# Reading a minibinder's interface with a galactose mutarotase-like enzyme

Our target is a galactose mutarotase-like enzyme from Sulfolobaceae, with this sequence: MRNEGERRAPLVVGTHPYFLVRGNWSLSPNVGKRCITREKIPTGETEDFVILNGEYDDCFFLPGELTLSSSYSTLRIERENMDFLQLFTGVPGALAIEPMSGAPDAYHNGLGLKVLNPGEEVRFWFKVTVLRLTD

We start from this 71-residue minibinder: NSTKNVTFFGEITIKHKRISPDKYRLKITVKQTIEDEEGNEEEEEEEEEVDVDEPQIVTVAPGVWVEVYPN

Modelled complex:
């Protein structure tokens, strides 16, 4: 009899890229879903959210190609299997846009958790293209 | 003269290998490629194997992490 306890590998992958910005920055598209937290634990719920220039330390579900613009630069950000982003503004003059495969604590909240069966392989990638750079 | 755009490309490949009923092994490969405005490419690759028997976060390359759990 086959045991239902075959070991699967729950995981999340993430990155920490920081981008220099000057003045107001903008994302396009900028409408996504923000991960809702309770006592610092993501609940698994999300809410529609419009990302405007401001201060963040938040996880978003925002699939697809993005453009980041400021007076410093215009960047194109492409991703596969990394539909979540952490946005962090705690470093002056920089914006962290951190591609991730799932939300923080996905093991408990289920947001973007990847599960690999024995022998399986998965790929994640991101690509940043500098479309314009102004000194 | 160059009109090429500078690009940064990061790719993470994870392969699951089971080693016992209570733990598993991941082979994690991170490949990072930078192409400059003249089209020259530099590529770096990091590889790590991790035996997972408890929750942990593994930093495989600068700025790349994998959070893994035993099941």
């Amino acid at each position: 009899m086959r045991n239902e306890g075959e070991r699967r590998a729950p995981l999340v992958v993430g990155t920490h890229p920081y981008f220099l910005v000057r003045g107001n920055w903008s994302l396009s598209p900028n409408v996504g879903k923000r991960c809702i937290t309770r006592e610092k634990i993501p609940t698994g719920e999300t809410e529609d959210f419009v990302i405007l220039n401001g201060e963040y330390d938040d996880c978003f579900f925002l699939p697809g190609e993005l453009t980041l613009s400021s007076s410093y630069s215009t960047l194109r950000i492409e991703r596969e299997n990394m539909d979540f982003l952490q946005l962090f503004t705690g470093v002056p003059g920089a914006l962290a846009i951190e591609p991730m495969s799932g939300a923080p604590d996905a093991y408990h909240n289920g947001l973007g958790l990847k599960v690999l069966n024995p022998g399986e392989e998965v790929r994640f990638w991101f690509k940043v293209t500098v479309l314009r750079l102004t000194d | 003269n160059s009109t090429k755009n500078v690009t940064f490309f990061g790719e993470i490949t994870i392969k699951h290998k089971r080693i016992s009923p209570d733990k598993y092994r991941l082979k994690i490969t991170v490949k990072q490629t930078i192409e400059d405005e003249e089209g020259n490419e530099e590529e770096e690759e990091e590889e790590e194997e991790v035996d997972v028997d408890e929750p942990q976060i593994v930093t495989v390359a600068p700025g790349v992490w994998v959070e893994v759990y035993p099941n």

Let's look at the site. The binder's first strand pairs, backbone to backbone, with the target strand running from G119 to V130. A second binder segment, from G63 to Y69, follows target residues P10 to H16. Nearby, several binder residues gather around the target's N-terminal loop, which carries the positive charges of R7 and R8.

Every structure and outcome here comes from computation, and none from an experiment. We compare each variant with the best design so far, which I'll call the working design. Edits are always in the binder, and I'll say when a residue belongs to the target.

## The paired strands and their flanking loops

We begin with T7N and N71A, and the calculation has no real preference. N7 trades the threonine's packing against target K127 and T129 for a hydrogen bond to the latter. A71 loses a backbone hydrogen bond to target R7 but rests against target R7 and R8. These exchanges may balance, and we keep the starting design.

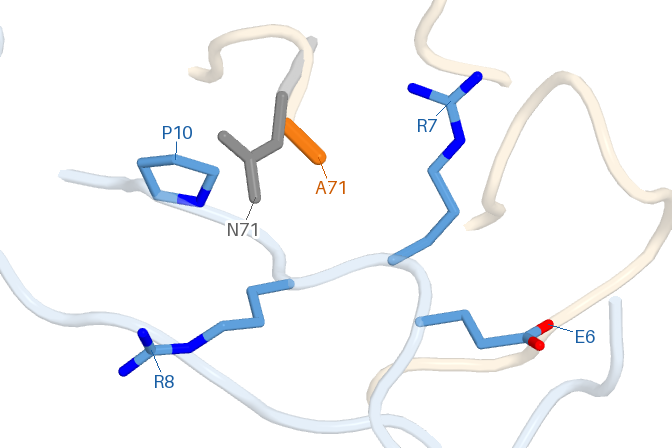
N71A is shown with the old side chain in gray, the new one in orange, and target E6, R7, R8 and P10 in blue. The close-ups each come from a single predicted structure, whose polar contacts are dashed; the text counts only contacts that most of the models share.

K15E with Y69L is disfavored by the calculation. K15 lies against target E121, so a glutamate there brings two negative charges together. L69 keeps the tyrosine's backbone bond to target P10 and its packing with target P10 and Y107, although N71 loses its bond to target R7. Repulsion is a plausible cause, but the smaller side chain at 69 may contribute.

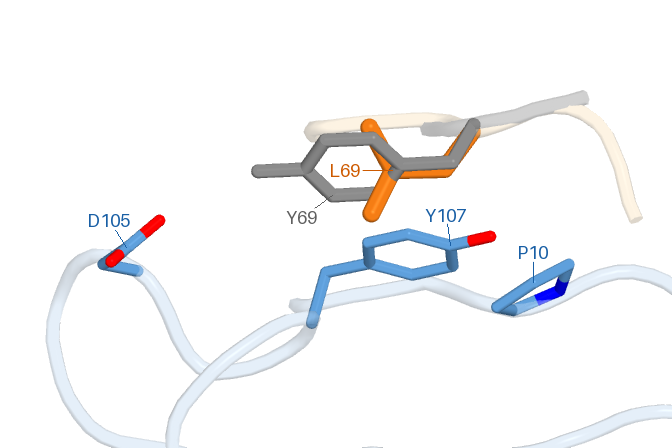
Y69L appears beside target P10, D105 and Y107.

Now take S20W and V64S, which the calculation strongly disfavors. Originally, S20 only grazes target R7, and V64 only grazes target G14. The variant cannot be placed reliably on the target, and those light contacts don't explain why. Perhaps a bulky tryptophan, or the loss of a strand-friendly valine, disturbs the binder's own structure.

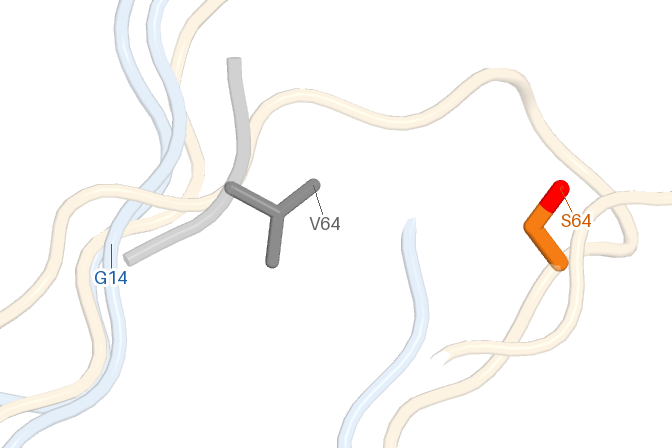
V64S is shown near target G14, with the variant laid onto the earlier design's pose.

The pair I14P and L26I is also strongly disfavored. I14 sits among target L11, L116 and F124 and shares a backbone hydrogen bond with target V122, while L26 just brushes target A9 and L11. Again, no dependable arrangement emerges for the variant. Proline lacks an amide hydrogen and fits poorly within a strand, so I suspect it, though the two edits aren't separated.

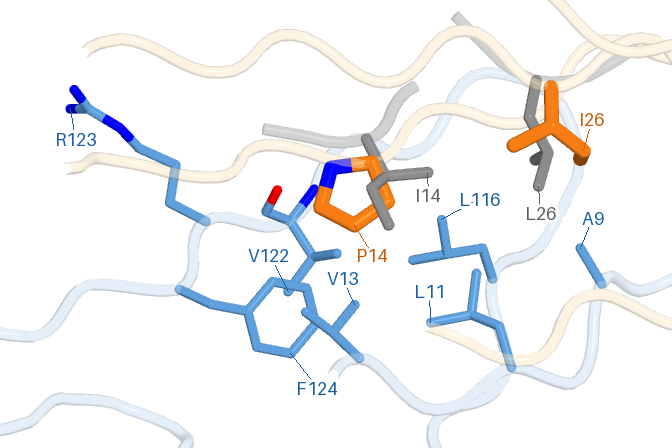
I14P and L26I are overlaid on the earlier design's pose, near target A9, L11, L116, V122 and F124.

With S20E and G63A, the calculation disfavors the change. E20 gives up the serine's faint contact with target R7, and neighboring P21 loses its backbone bond to that arginine. A63 keeps the backbone bond to target H16 and adds some packing there. The new acid finds no lasting partner, and the added methyl group apparently doesn't compensate.

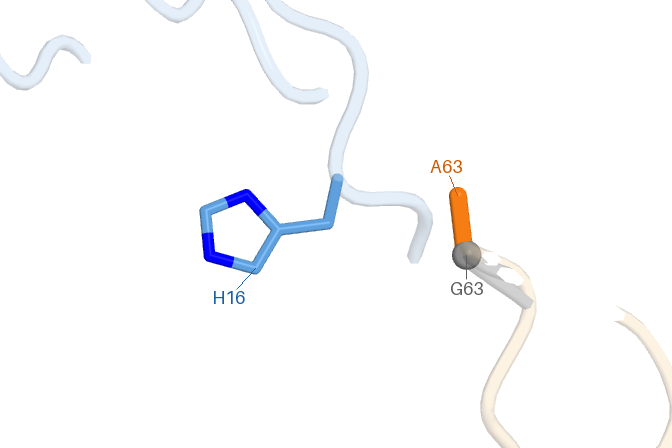
G63A is drawn next to target H16.

Next come G10V and I14V, and this variant is favored by the calculation. V10 retains the glycine's backbone bond to target F126 and now puts a side chain against that residue. V14 keeps its bond to target V122 and its contact with target L116, but no longer packs against target L11 or F124. Valine suits a strand much better than glycine, which makes position 10 an attractive explanation without proving it. Both edits enter the working design.

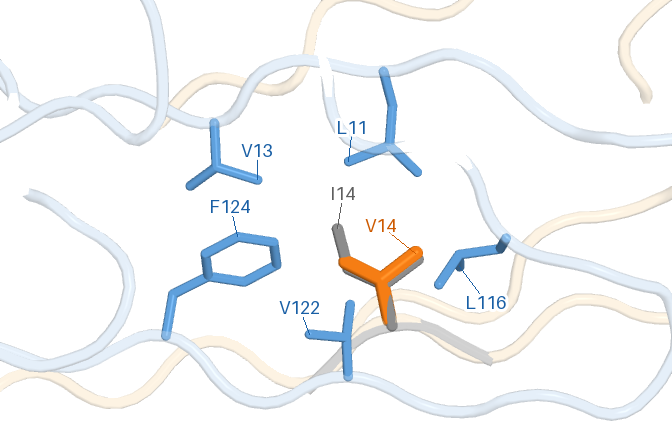
I14V is shown among target L11, V13, L116, V122 and F124.

## Side chains along the strands

The calculation disfavors H16W together with W65T. At the end of the first strand, W16 touches more of the target's N-terminal loop than histidine does, but loses the backbone bond to target E120. T65 keeps its backbone bond to target G14 while giving up the tryptophan's packing across target V12, V13, G14 and M100. Uncovering that largely nonpolar patch may outweigh anything gained at 16.

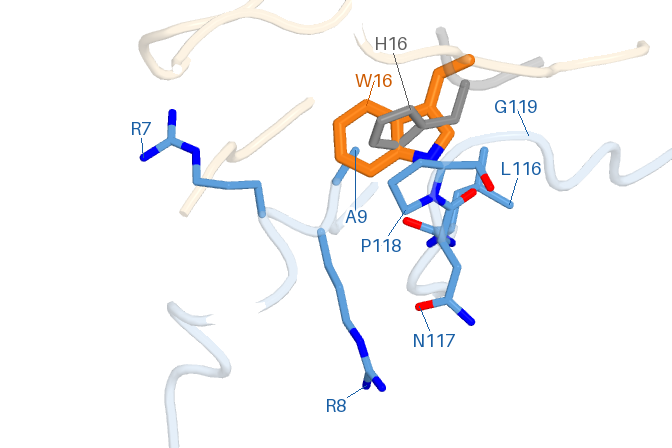
H16W is drawn with target R7 to A9 and L116 to G119.

D22E and V66T leave the outcome essentially unchanged. D22 forms a salt bridge with target R2, whereas the longer E22 only skims target R7. T66, similar in shape to valine, still lies against target V13. Elsewhere, V14 reaches target L11 and V64 reaches target T15, possibly offsetting the lost bridge. Neither edit is kept.

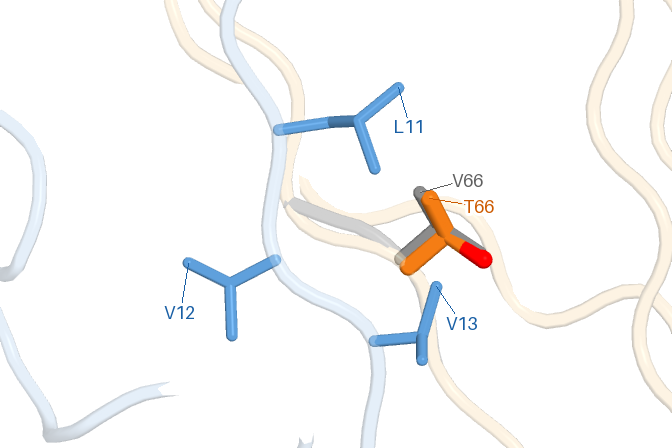
V66T appears alongside target L11, V12 and V13.

When we combine V10A with Y24M, the variant is disfavored. Both positions keep their partners: A10 still bonds to and touches target F126, and M24 touches target A9 as the tyrosine does. The losses lie elsewhere, between I12 and target F124, binder H16 and target E120, and N71 and target R8. That suggests a subtle shift in how the binder sits, which either edit could cause.

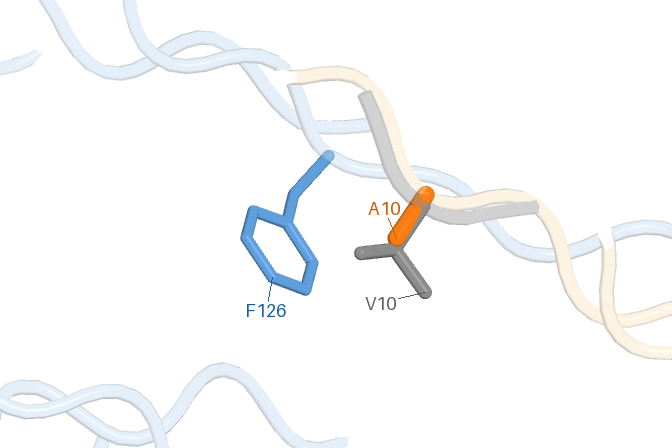
V10A is shown with target F126.

## The target's N-terminal region and the strand ends

K4E with Y24H is favored by the calculation. Position 4 has no persistent contact with the target before or after. At 24, the tyrosine's contact with target A9 gives way to histidine contacts with target R7 and P118. Around it, L26 takes over from binder H16 against target A9, and binder H16 gains hydrogen bonds to the backbone of target L116 and N117. R18 also moves away from the like charge of target R7.

The smaller ring may let this corner settle, though E4 could help through longer-range charge effects. We carry both edits forward in the working design.

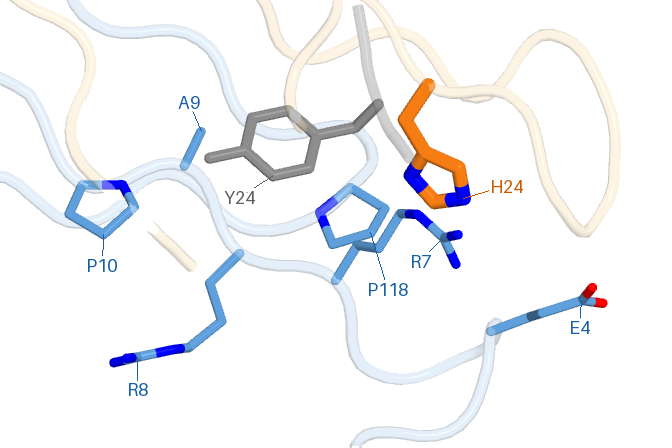
Y24H is drawn among target E4, R7, R8, A9, P10 and P118.

For T7S and Y69R, the calculation favors the working design over the variant. S7 still touches target T129 but loses target K127. By now Y69 spreads across target P10, L11, V12, Y107 and L113. Arginine preserves the backbone bond to target P10 and adds one to target Y107, but packs only against that tyrosine. A flexible, charged chain seems a poor substitute for a ring on this hydrophobic surface.

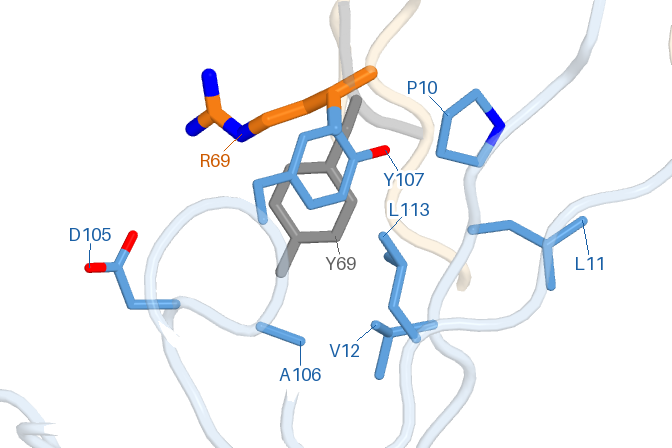
Y69R appears with target P10, L11, V12, Y107 and L113.

The combination of F8V and V14I is disfavored. V8 holds the backbone bond to target V128 but loses the phenylalanine's contact with target F126. Restoring isoleucine at 14 recovers packing against target L11 and F124. So fuller contact at 14 doesn't ensure a better result: the missing ring may cost more, or valine may simply fit better at 14.

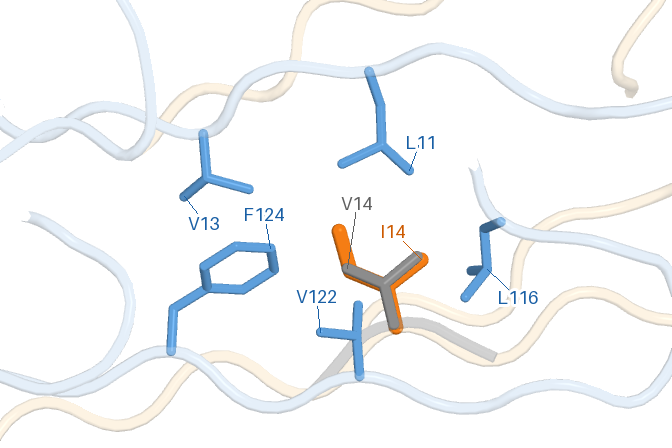
V14I is shown near target L11, V13, L116, V122 and F124.

Put in F8W and G63E, and the calculation disfavors that too. W8 keeps the contact with target F126 and extends its packing to target P17 and V128, while E63 retains the backbone bond to target H16. Farther away, L26 and V52 come off target A9, and D53 loses its salt bridge with target R7. Either the larger ring or the loss of glycine's flexibility might shift the binder.

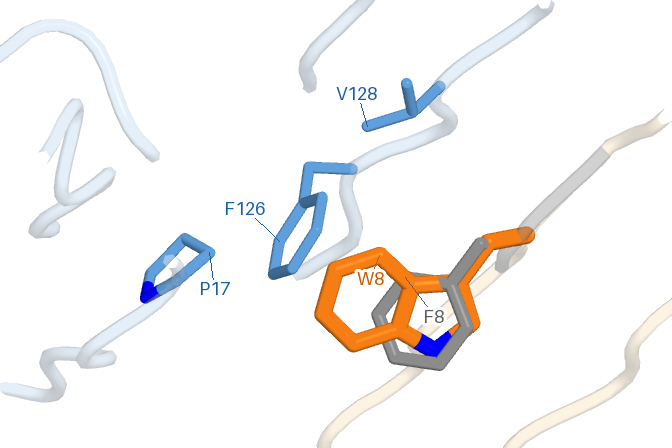
F8W is drawn beside target P17, F126 and V128.

Two lysines, H16K and W65K, give a disfavored variant. K16 maintains backbone pairing with target G119 and E120, but exchanges the histidine's bonds to the backbone of target L116 and N117 for one to target R7. K65, like threonine before it, keeps only the backbone bond to target G14. Once more the patch around target V12 and M100 loses its cover, a likely part of the cost.

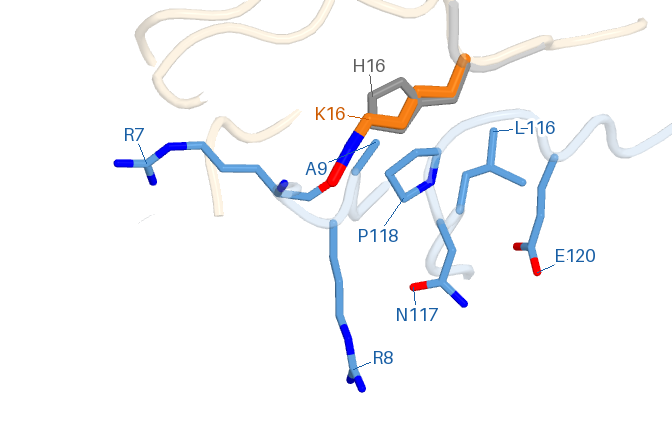
H16K appears among target R7, R8, A9, L116, N117, P118 and E120.

L26F with V52R is strongly disfavored by the calculation. Both original residues touch target A9, and so do their replacements. F26 also reaches target L11 and L116, and R52 bonds to the backbone of target R8. However, H24 loses target P118, D53 loses its bridge to target R7, and Y69 loses target V12. Crowding and added positive charge near the target's arginines are plausible causes, though the contacts alone don't explain so large a drop.

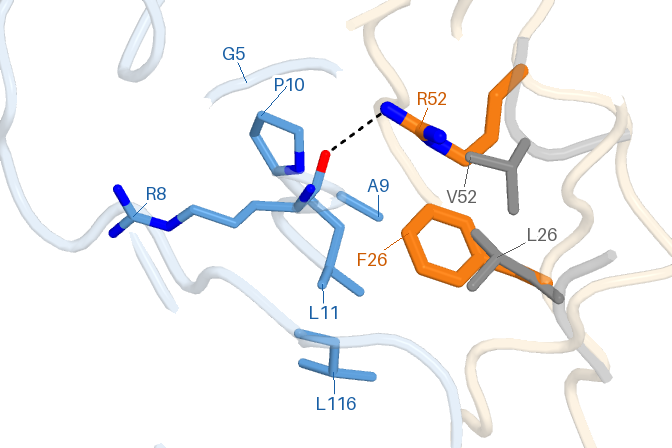
L26F and V52R are shown with target R8, A9, P10, L11 and L116.

## Charged and nonpolar patches on the strands

The calculation disfavors E11R paired with E67A. E11 lies against target R123 and W125 and forms a salt bridge with the arginine. R11 keeps the packing but turns that attraction into a meeting of like charges. A67 preserves the backbone bond to target V12. The charge reversal is the more obvious suspect, although distant contacts also go, including the bridge from D53 to target R7.

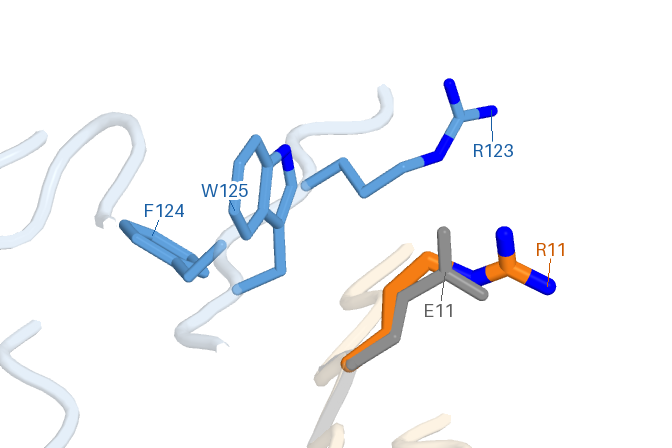
E11R is drawn with target R123, F124 and W125.

K15E returns, now with D53Y, and the variant is disfavored. As before, E15 puts a negative charge beside target E121. D53 forms salt bridges with target R2 and R7, whereas tyrosine makes no stable contact at all. Both edits appear to worsen the match of charges, so we can't assign the result to either alone.

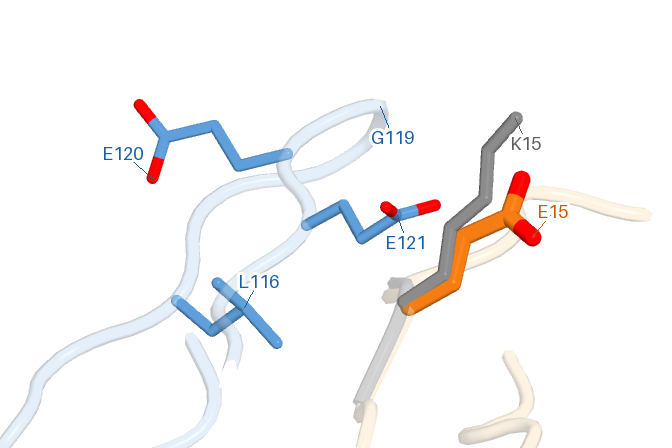
K15E appears near target L116, G119, E120 and E121.

F9I and W65G together are disfavored by the calculation. F9 rests against target W125 and K127, and isoleucine keeps only the lysine contact. G65 still bonds to the backbone of target G14, but has no side chain to cover target V12, V13 and M100. Strand pairing survives while aromatic packing goes at both sites, suggesting that the rings supply something the backbone cannot.

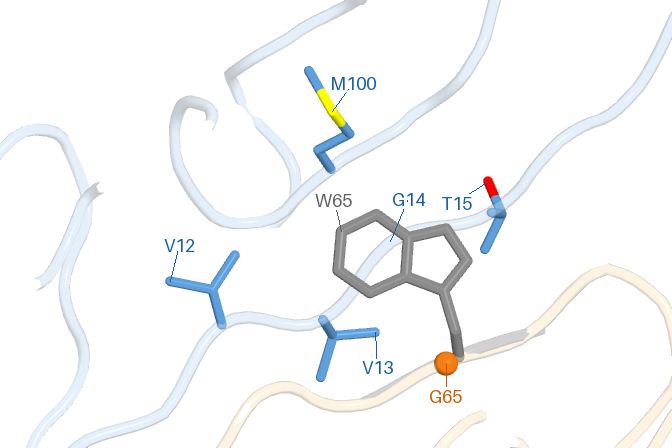
W65G is shown with target V12 to T15 and M100.

Given V10I and P70E, the calculation is about neutral. I10 makes the same backbone bond and packing contact with target F126 as valine. E70 stays against target Y107, as the proline does, and adds a backbone hydrogen bond to it, while Y69 loses target V12. Position 10 seems to accept either branched side chain, and the working design stays as it is.

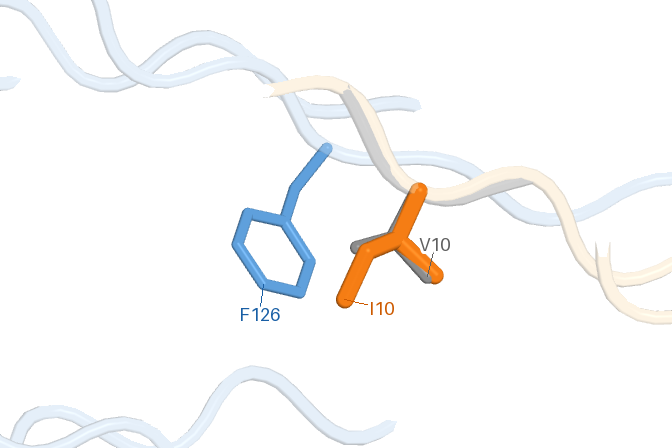
V10I is drawn next to target F126.

## The interface as a whole

The best design overall carries K4E, G10V, I14V and Y24H. The calculation strongly favors it over the start, and its interface is predicted with confidence.

Here is its sequence: NSTENVTFFVEITVKHKRISPDKHRLKITVKQTIEDEEGNEEEEEEEEEVDVDEPQIVTVAPGVWVEVYPN

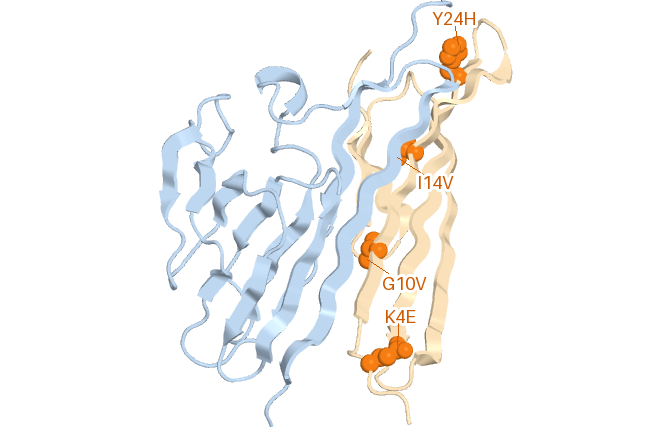
The final complex has the target in pale blue, the binder in pale orange, and the side chains that differ from the start as orange spheres.

So what does this target want? Because the edits come in pairs, the preferences at single positions are inferences. The predictions favor backbone pairing along both target strands, with a branched hydrophobic residue such as valine or isoleucine at binder position 10, against target F126, and valine at 14. They favor aromatic cover from F8 and F9 over target F126 and W125, from W65 over target V12, V13 and M100, and from Y69 around target P10 and Y107.

Near the target's N-terminal loop, they favor histidines at binder positions 16 and 24, with modest nonpolar side chains at 26 and 52. They also favor complementary charges: E11 facing target R123, K15 beside target E121, and D53 reaching target R2 and R7.

The predictions argue against proline within the paired strand, like charges across the interface, extra bulk around target A9, and stripping away the aromatic rings. They also suggest leaving binder S20, G63 and V64 alone, even though these residues make only modest contact with the target.